User: The target is a glyoxalase/fosfomycin resistance/dioxygenase domain-containing protein from Flavobacteriales.

Target sequence: MKTQFHLALPCISISKTHAFYKDILGAQIGRSAVKWVDVNLFDHQITFTECGPFKFESQSYNFNGDILPSFHFGVILQKVEWDKMLDRLNSKNTPIVAQIKFLESKIGEHHSFFIKDPNNYTVEFKCFNTSSEVFKS

Starting minibinder: SMGDAEIAELLELARESKDAAVDRAAEMTKAQVDALAKYAGSDSLRDAVEVLQEYKDPETREFQRNQLKELLKEILNQ

Predicted complex (target, then binder):
């Protein structure tokens, strides 16, 4: 078994969060209770806990002309899986809030698309042209 | 909107069959769902009904039905 990433986040609604990750993203669902749910997002565990209402906000920053939220999470996918996820989201008419190419024509070139979940969290799906370059410069 | 008598009828149905009560809730209007959620003091109940009404995937629907059954159980135990 390889080491897995775990993230715990509050959610505004277990019902809406479950539906988004299961139905829209196609993620598998692990253990759950009335006020929490484990989401398996590409073999990484995200636990959402419903602790009362909130409105999530984060500051944005400028990265080479693109405005990005300071808080976001996501996964780095192989090209095939990245393409499949983008196709899935488009077939469900899920808004892609941004699609950005980084380091164009340079070592570490990668592509991302960003979506919003029901909690106003930004989820990023990233794909490198060359997978060995995730940490290269 | 849903009056006190209609809420009582739904809750009595839930005592006999939570599946039947969930089926009834799935057919309710937004105004009826809002009234029930306000009576129960439960935004979670509103959300479960709304997702159940919106999504057709069987696994998603089964999850929401189970959520709604547990929420109804909590209301009945008050």

All structures here are computed models, and the binding outcomes are predicted from them, not measured.

With the starting binder as the template, what does F63->I in helix 5 do?

Reply: The binder's F63 rests against target I14, H18 and S32. Isoleucine is predicted to be strongly deleterious, and the mutant cannot be placed reliably on the target. A short, branched side chain probably cannot fill the ring's space.

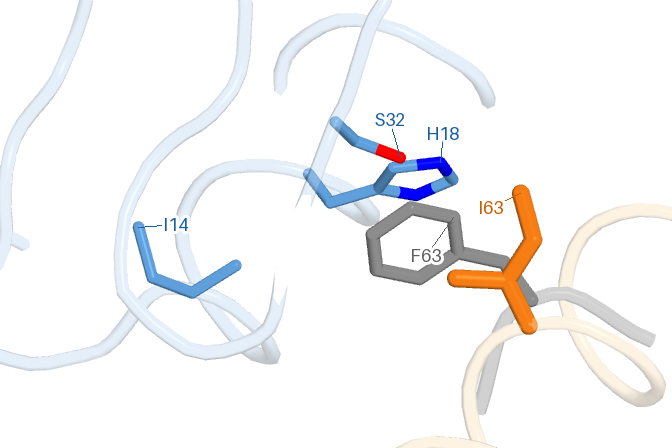
F63->I, with the old side chain gray, the new one orange, and target I14, H18 and S32 blue. In every panel, a dashed line is a polar contact in that particular model; the text follows the consensus of the predictions, so the two can differ.

User: What about E59->D with Q67->R, both in helix 5?

Reply: E59 forms a salt bridge with target K22, and Q67 hydrogen-bonds to the backbone of target V34. Predicted binding is greatly reduced. No dependable pose emerges, and the effects of the shorter acid and the bulky arginine cannot be separated.

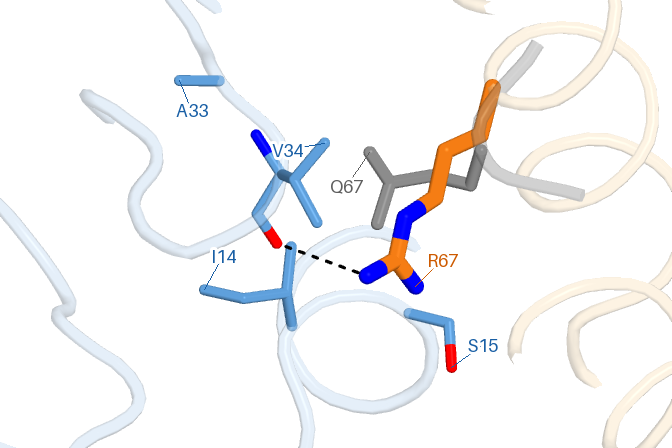
Q67->R beside target I14, S15, A33 and V34.

User: And D47->L with E59->V?

Reply: D47, in helix 4, hydrogen-bonds to target S13 and forms a salt bridge with target K16, while E59 pairs with target K22. The calculation strongly disfavors this mutant and leaves its placement uncertain. Removing both acids that face these lysines is a plausible cause.

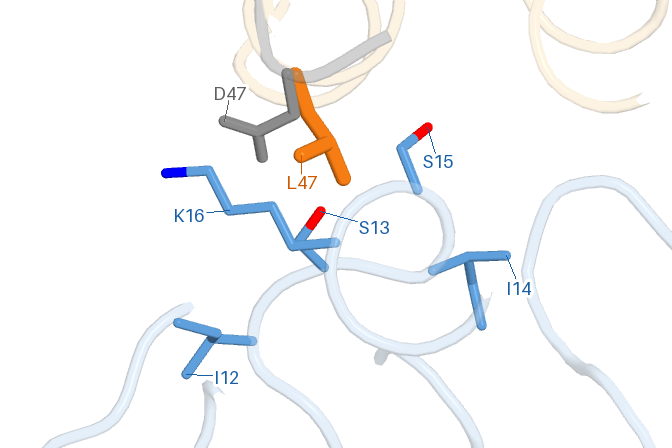
D47->L overlaid on the template's pose, with target I12, S13, I14, S15 and K16.

User: How do S44->E and E74->A fare together?

Reply: S44, in helix 4, hydrogen-bonds to target K35 and E50, and E74, in helix 5, only grazes target V34. The pair is predicted to be neutral, so the template stays. E44 hydrogen-bonds to target S15 and the backbone of I14 and S15, while A74 makes no lasting contact. One set of polar contacts seems to replace another of similar worth.

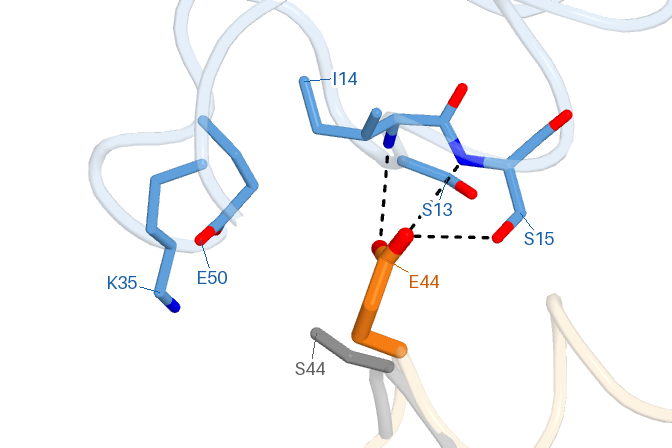
S44->E among target S13, I14, S15, K35 and E50.

User: What does A48->T do?

Reply: A48, in helix 4, just brushes target S15. Predicted binding is essentially unchanged, and alanine stays. T48 lies against S15 and hydrogen-bonds to it, perhaps gaining only enough to pay for taking its hydroxyl out of water.

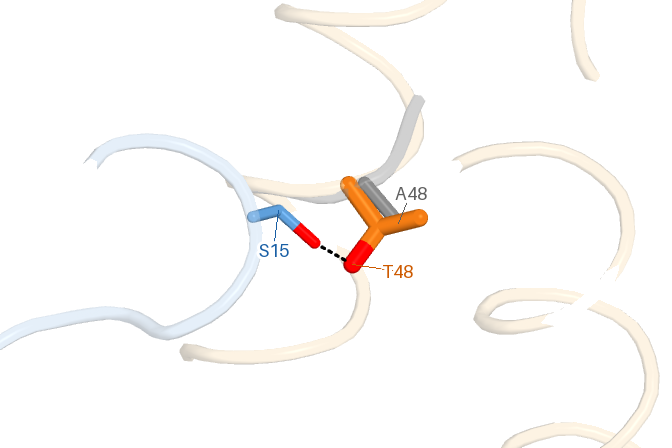
A48->T next to target S15.

User: And L68->I?

Reply: L68, in helix 5, has no persistent contact with the target. The modelled interaction gets stronger, and this mutant becomes the template. I68 makes no persistent contact either, so the contacts do not explain the gain.

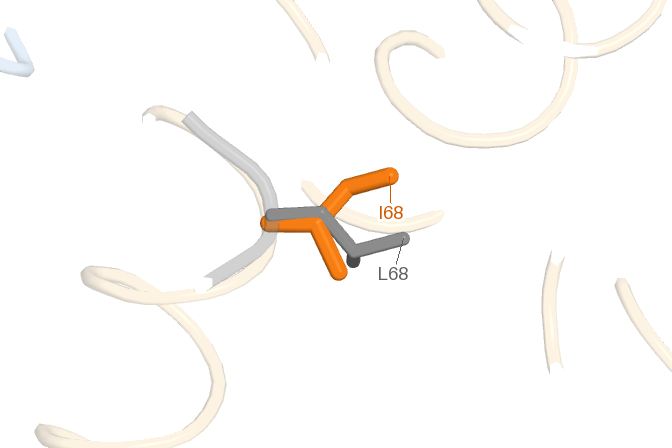
L68->I, with no target residue near enough to draw.

User: What happens with T60->Q and F63->L?

Reply: In this template, T60 of helix 5 touches target H18 and hydrogen-bonds to target D23, while F63 still meets target I14, H18 and S32. The modelled interface deteriorates sharply, with no trustworthy pose. Either mutation could disturb the fit around H18.

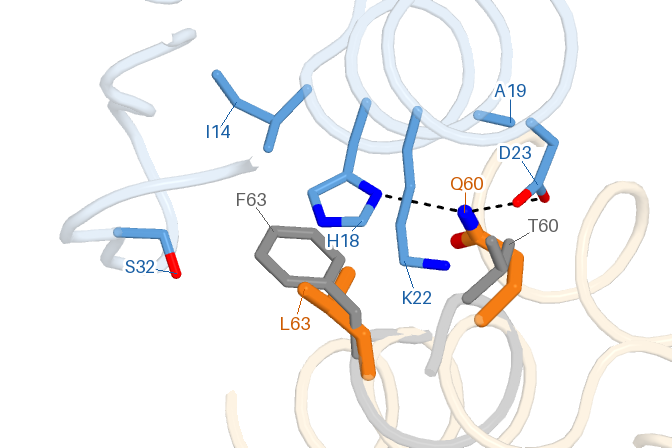
T60->Q and F63->L with target I14, H18, A19, K22, D23 and S32.

User: And F63->L alone?

Reply: This replaces only the ring spanning target I14, H18 and S32. It too is strongly disfavored by the calculation. L63 reaches only H18, and binder Q64 loses its hydrogen bond to the target S15 backbone, although binder L71 now touches target V34. Leucine appears too small to cover the patch.

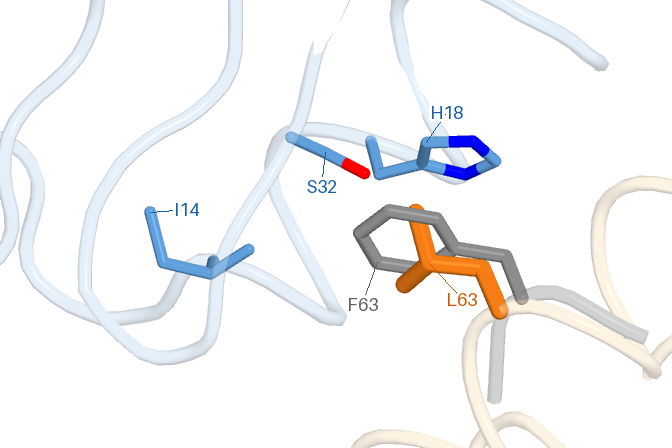
F63->L facing target I14, H18 and S32.

User: What about I7->A with S44->D?

Reply: I7, in helix 1, has no stable target contact, and S44 here hydrogen-bonds to target E50. The pair is predicted to be beneficial, and both mutations enter the template. D44 forms a salt bridge with target K35, despite the like charge of target E50 nearby, while A7 stays out of the interface. Binder L71 gains contact with target V34, and binder D47 sits less snugly against target S13. The salt bridge may account for the gain, but neither mutation is tested alone.

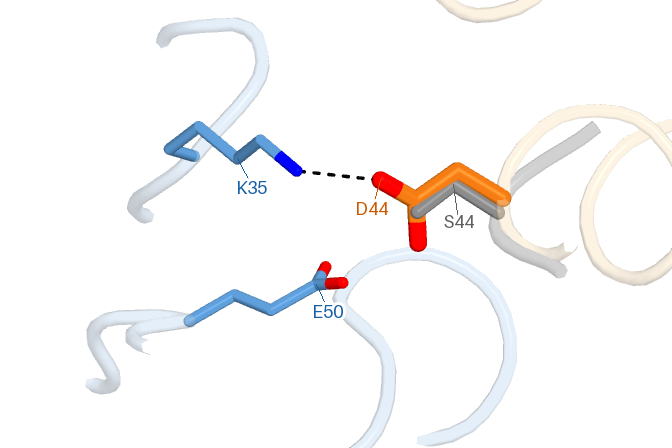
S44->D near target K35 and E50.

User: How does D57->L with Q64->R turn out?

Reply: D57, in a loop, forms a salt bridge with target K22 and lies near target D23. Q64, in helix 5, hydrogen-bonds to both the side chain and backbone of target S15. The modelled interaction gets much weaker, and the binder has no reliable placement. The lost charge pair, a poor fit of arginine at S15, or both could be responsible.

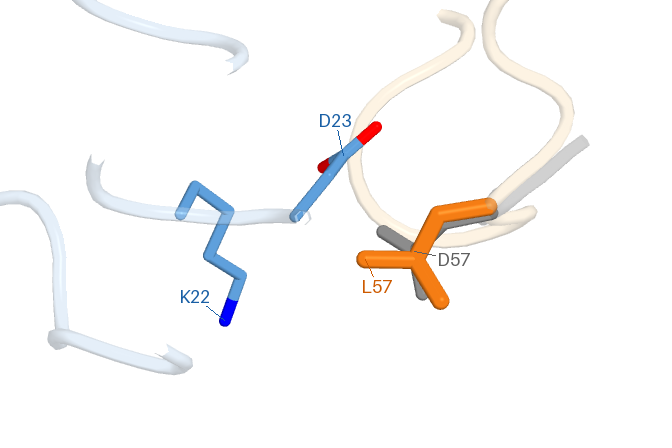
D57->L beside target K22 and D23.

User: What does F63->M do?

Reply: F63 again covers target I14, H18 and S32. Predicted binding is reduced. M63 keeps only H18, binder Q64 loses its bond to the target S15 backbone, and target V34 gains contact with binder Q67 but loses binder L71. A flexible chain apparently cannot stand in for the broad, flat ring.

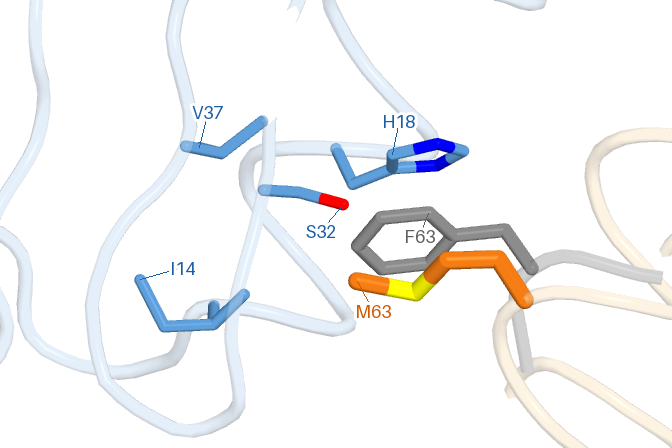
F63->M with target I14, H18, S32 and V37.

User: And S17->D with Q64->L?

Reply: S17 is a loop residue without a lasting target contact, whereas Q64 hydrogen-bonds to target S15. This mutant is predicted to be strongly deleterious. D17 remains off the interface, and L64 touches S15 but cannot hydrogen-bond through its side chain. Binder D57 gains contact with target D23, while binder L71 leaves target V34. The missing bonds to S15 are the likelier cause, though D17 may contribute.

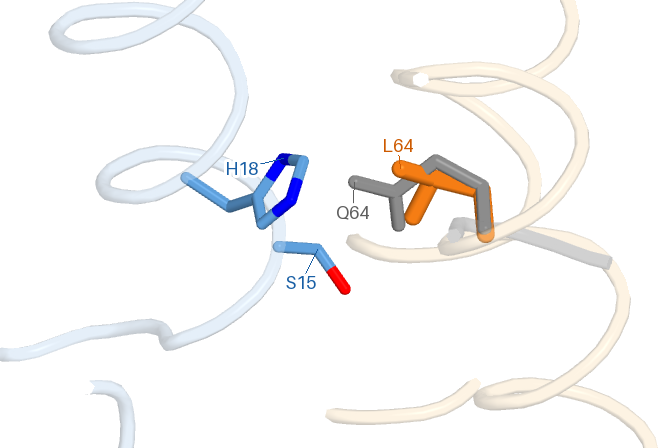
Q64->L against target S15 and H18.

User: What about D47->Q?

Reply: D47 hydrogen-bonds to target S13 and forms a salt bridge with target K16. The modelled interface deteriorates greatly. Q47 keeps the hydrogen bond and still touches K16, but the salt bridge is gone, which suggests that the negative charge is what matters here.

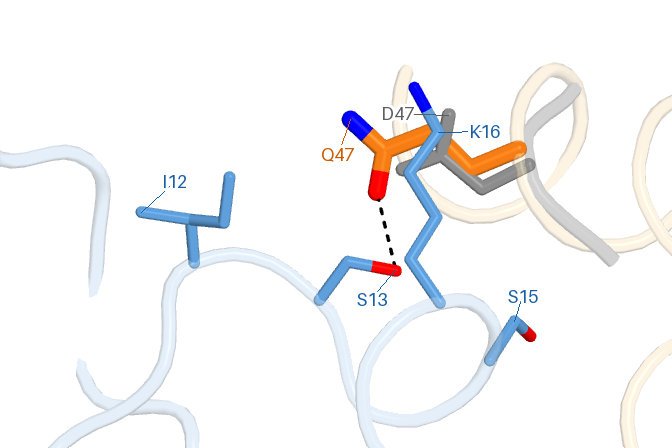
D47->Q with target I12, S13, S15 and K16.

User: How do Q64->F and L71->M fare?

Reply: Q64 bonds to target S15, and L71, in helix 5, leans on target V34. The calculation strongly disfavors the pair. F64 contacts target S15, H18 and A19 without hydrogen bonds, and M71 has no steady partner. The binder's own E50 gains a salt bridge with target K16, but binder D44 and D47 lose theirs, and binder F63 loses target I14. The extra ring may push the interface out of register, though its effect is not isolated.

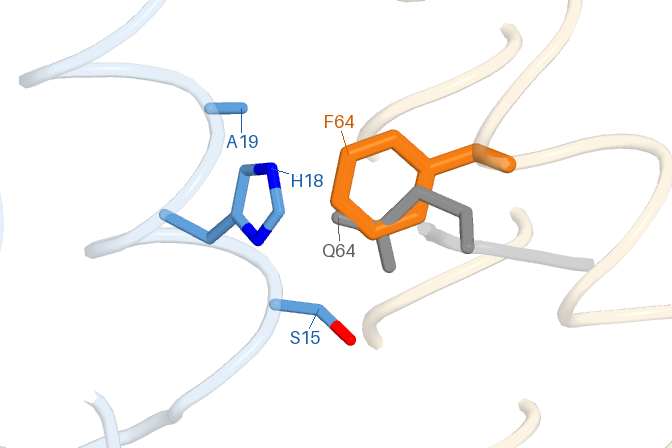
Q64->F beside target S15, H18 and A19.

User: And A48->S?

Reply: A48 makes only glancing contact with target S15. The modelled interaction gets weaker, even though S48 hydrogen-bonds to S15. Threonine makes that bond too and is neutral in an earlier template, so a hydroxyl here may carry a cost that threonine's extra packing offsets.

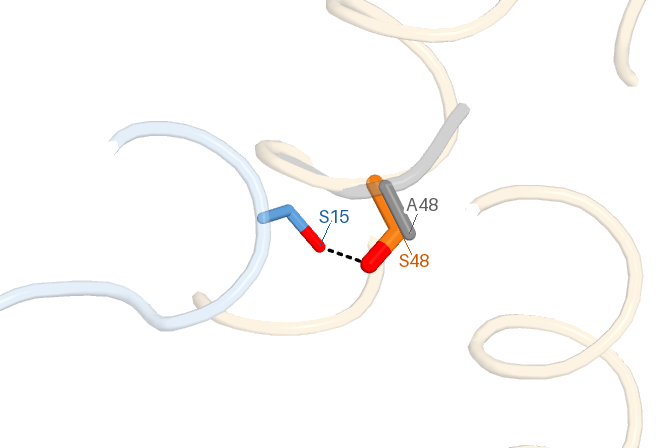
A48->S next to target S15.

User: What happens with Y55->S and Q67->V?

Reply: Y55, in a loop, lies against target A19 and D23, and Q67 hydrogen-bonds to the target V34 backbone. Predicted binding is improved, and this mutant becomes the template. S55 hydrogen-bonds to D23, and V67 nestles against V34. Binder V51 and D57 gain contact with target A19 and K22 respectively, while binder L71 loses V34. A small hydroxyl plausibly suits the acid and one valine the other, but the credit cannot be divided.

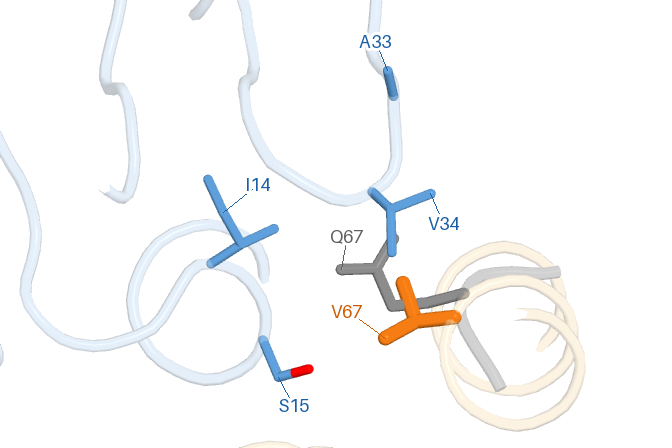
Q67->V with target I14, S15, A33 and V34.

User: And S55->N with E59->Q?

Reply: S55 hydrogen-bonds to target D23, and E59 now rests against target K22 without a salt bridge. The pair is predicted to be deleterious. N55 keeps the bond to D23 and Q59 hydrogen-bonds to K22, but binder D57 loses its packing against K22, and binder T60 draws away from target H18 and A19. The larger residue at 55 or the lost charge at 59 may loosen this region.

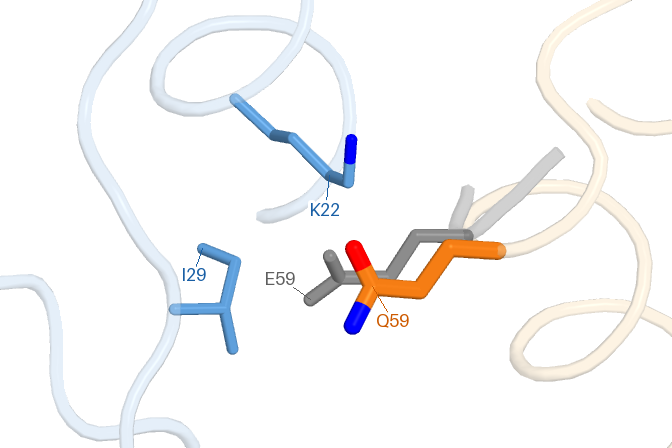
E59->Q near target K22 and I29.

User: Which design comes out best, and what does this target want from a binder?

Reply: The best carries I7->A, S44->D, Y55->S, Q67->V and L68->I, and its predicted binding is greatly improved over the start.

Final sequence: SMGDAEAAELLELARESKDAAVDRAAEMTKAQVDALAKYAGSDDLRDAVEVLQESKDPETREFQRNVIKELLKEILNQ

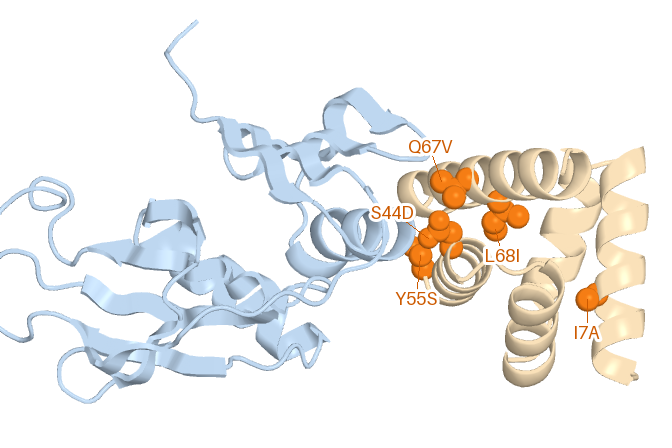
The whole final complex, with the target pale blue, the binder pale orange and side chains that differ from the start as orange spheres.

The predictions favor a binder that grips the target helix running from I14 to D23. The clearest preferences are phenylalanine at binder position 63, spanning target I14, H18 and S32, and aspartate at 47, paired with target K16. Glutamine at 64, hydrogen-bonded to target S15, also looks central, although it is only ever changed alongside another residue.

Around these, with support only from paired mutations, the calculation favors aspartate at 44 near target K35, serine at 55 and threonine at 60 by target D23, acids at 57 and 59 by target K22, and valine at 67 against target V34. Isoleucine at 68 is favored for reasons the contacts do not reveal.

The predictions argue against replacing the ring at 63 with isoleucine, leucine or methionine, removing the acids that face the target's lysines, putting a hydrophobic residue or arginine at 64, and placing serine at 48, where an added hydrogen bond comes with weaker predicted binding.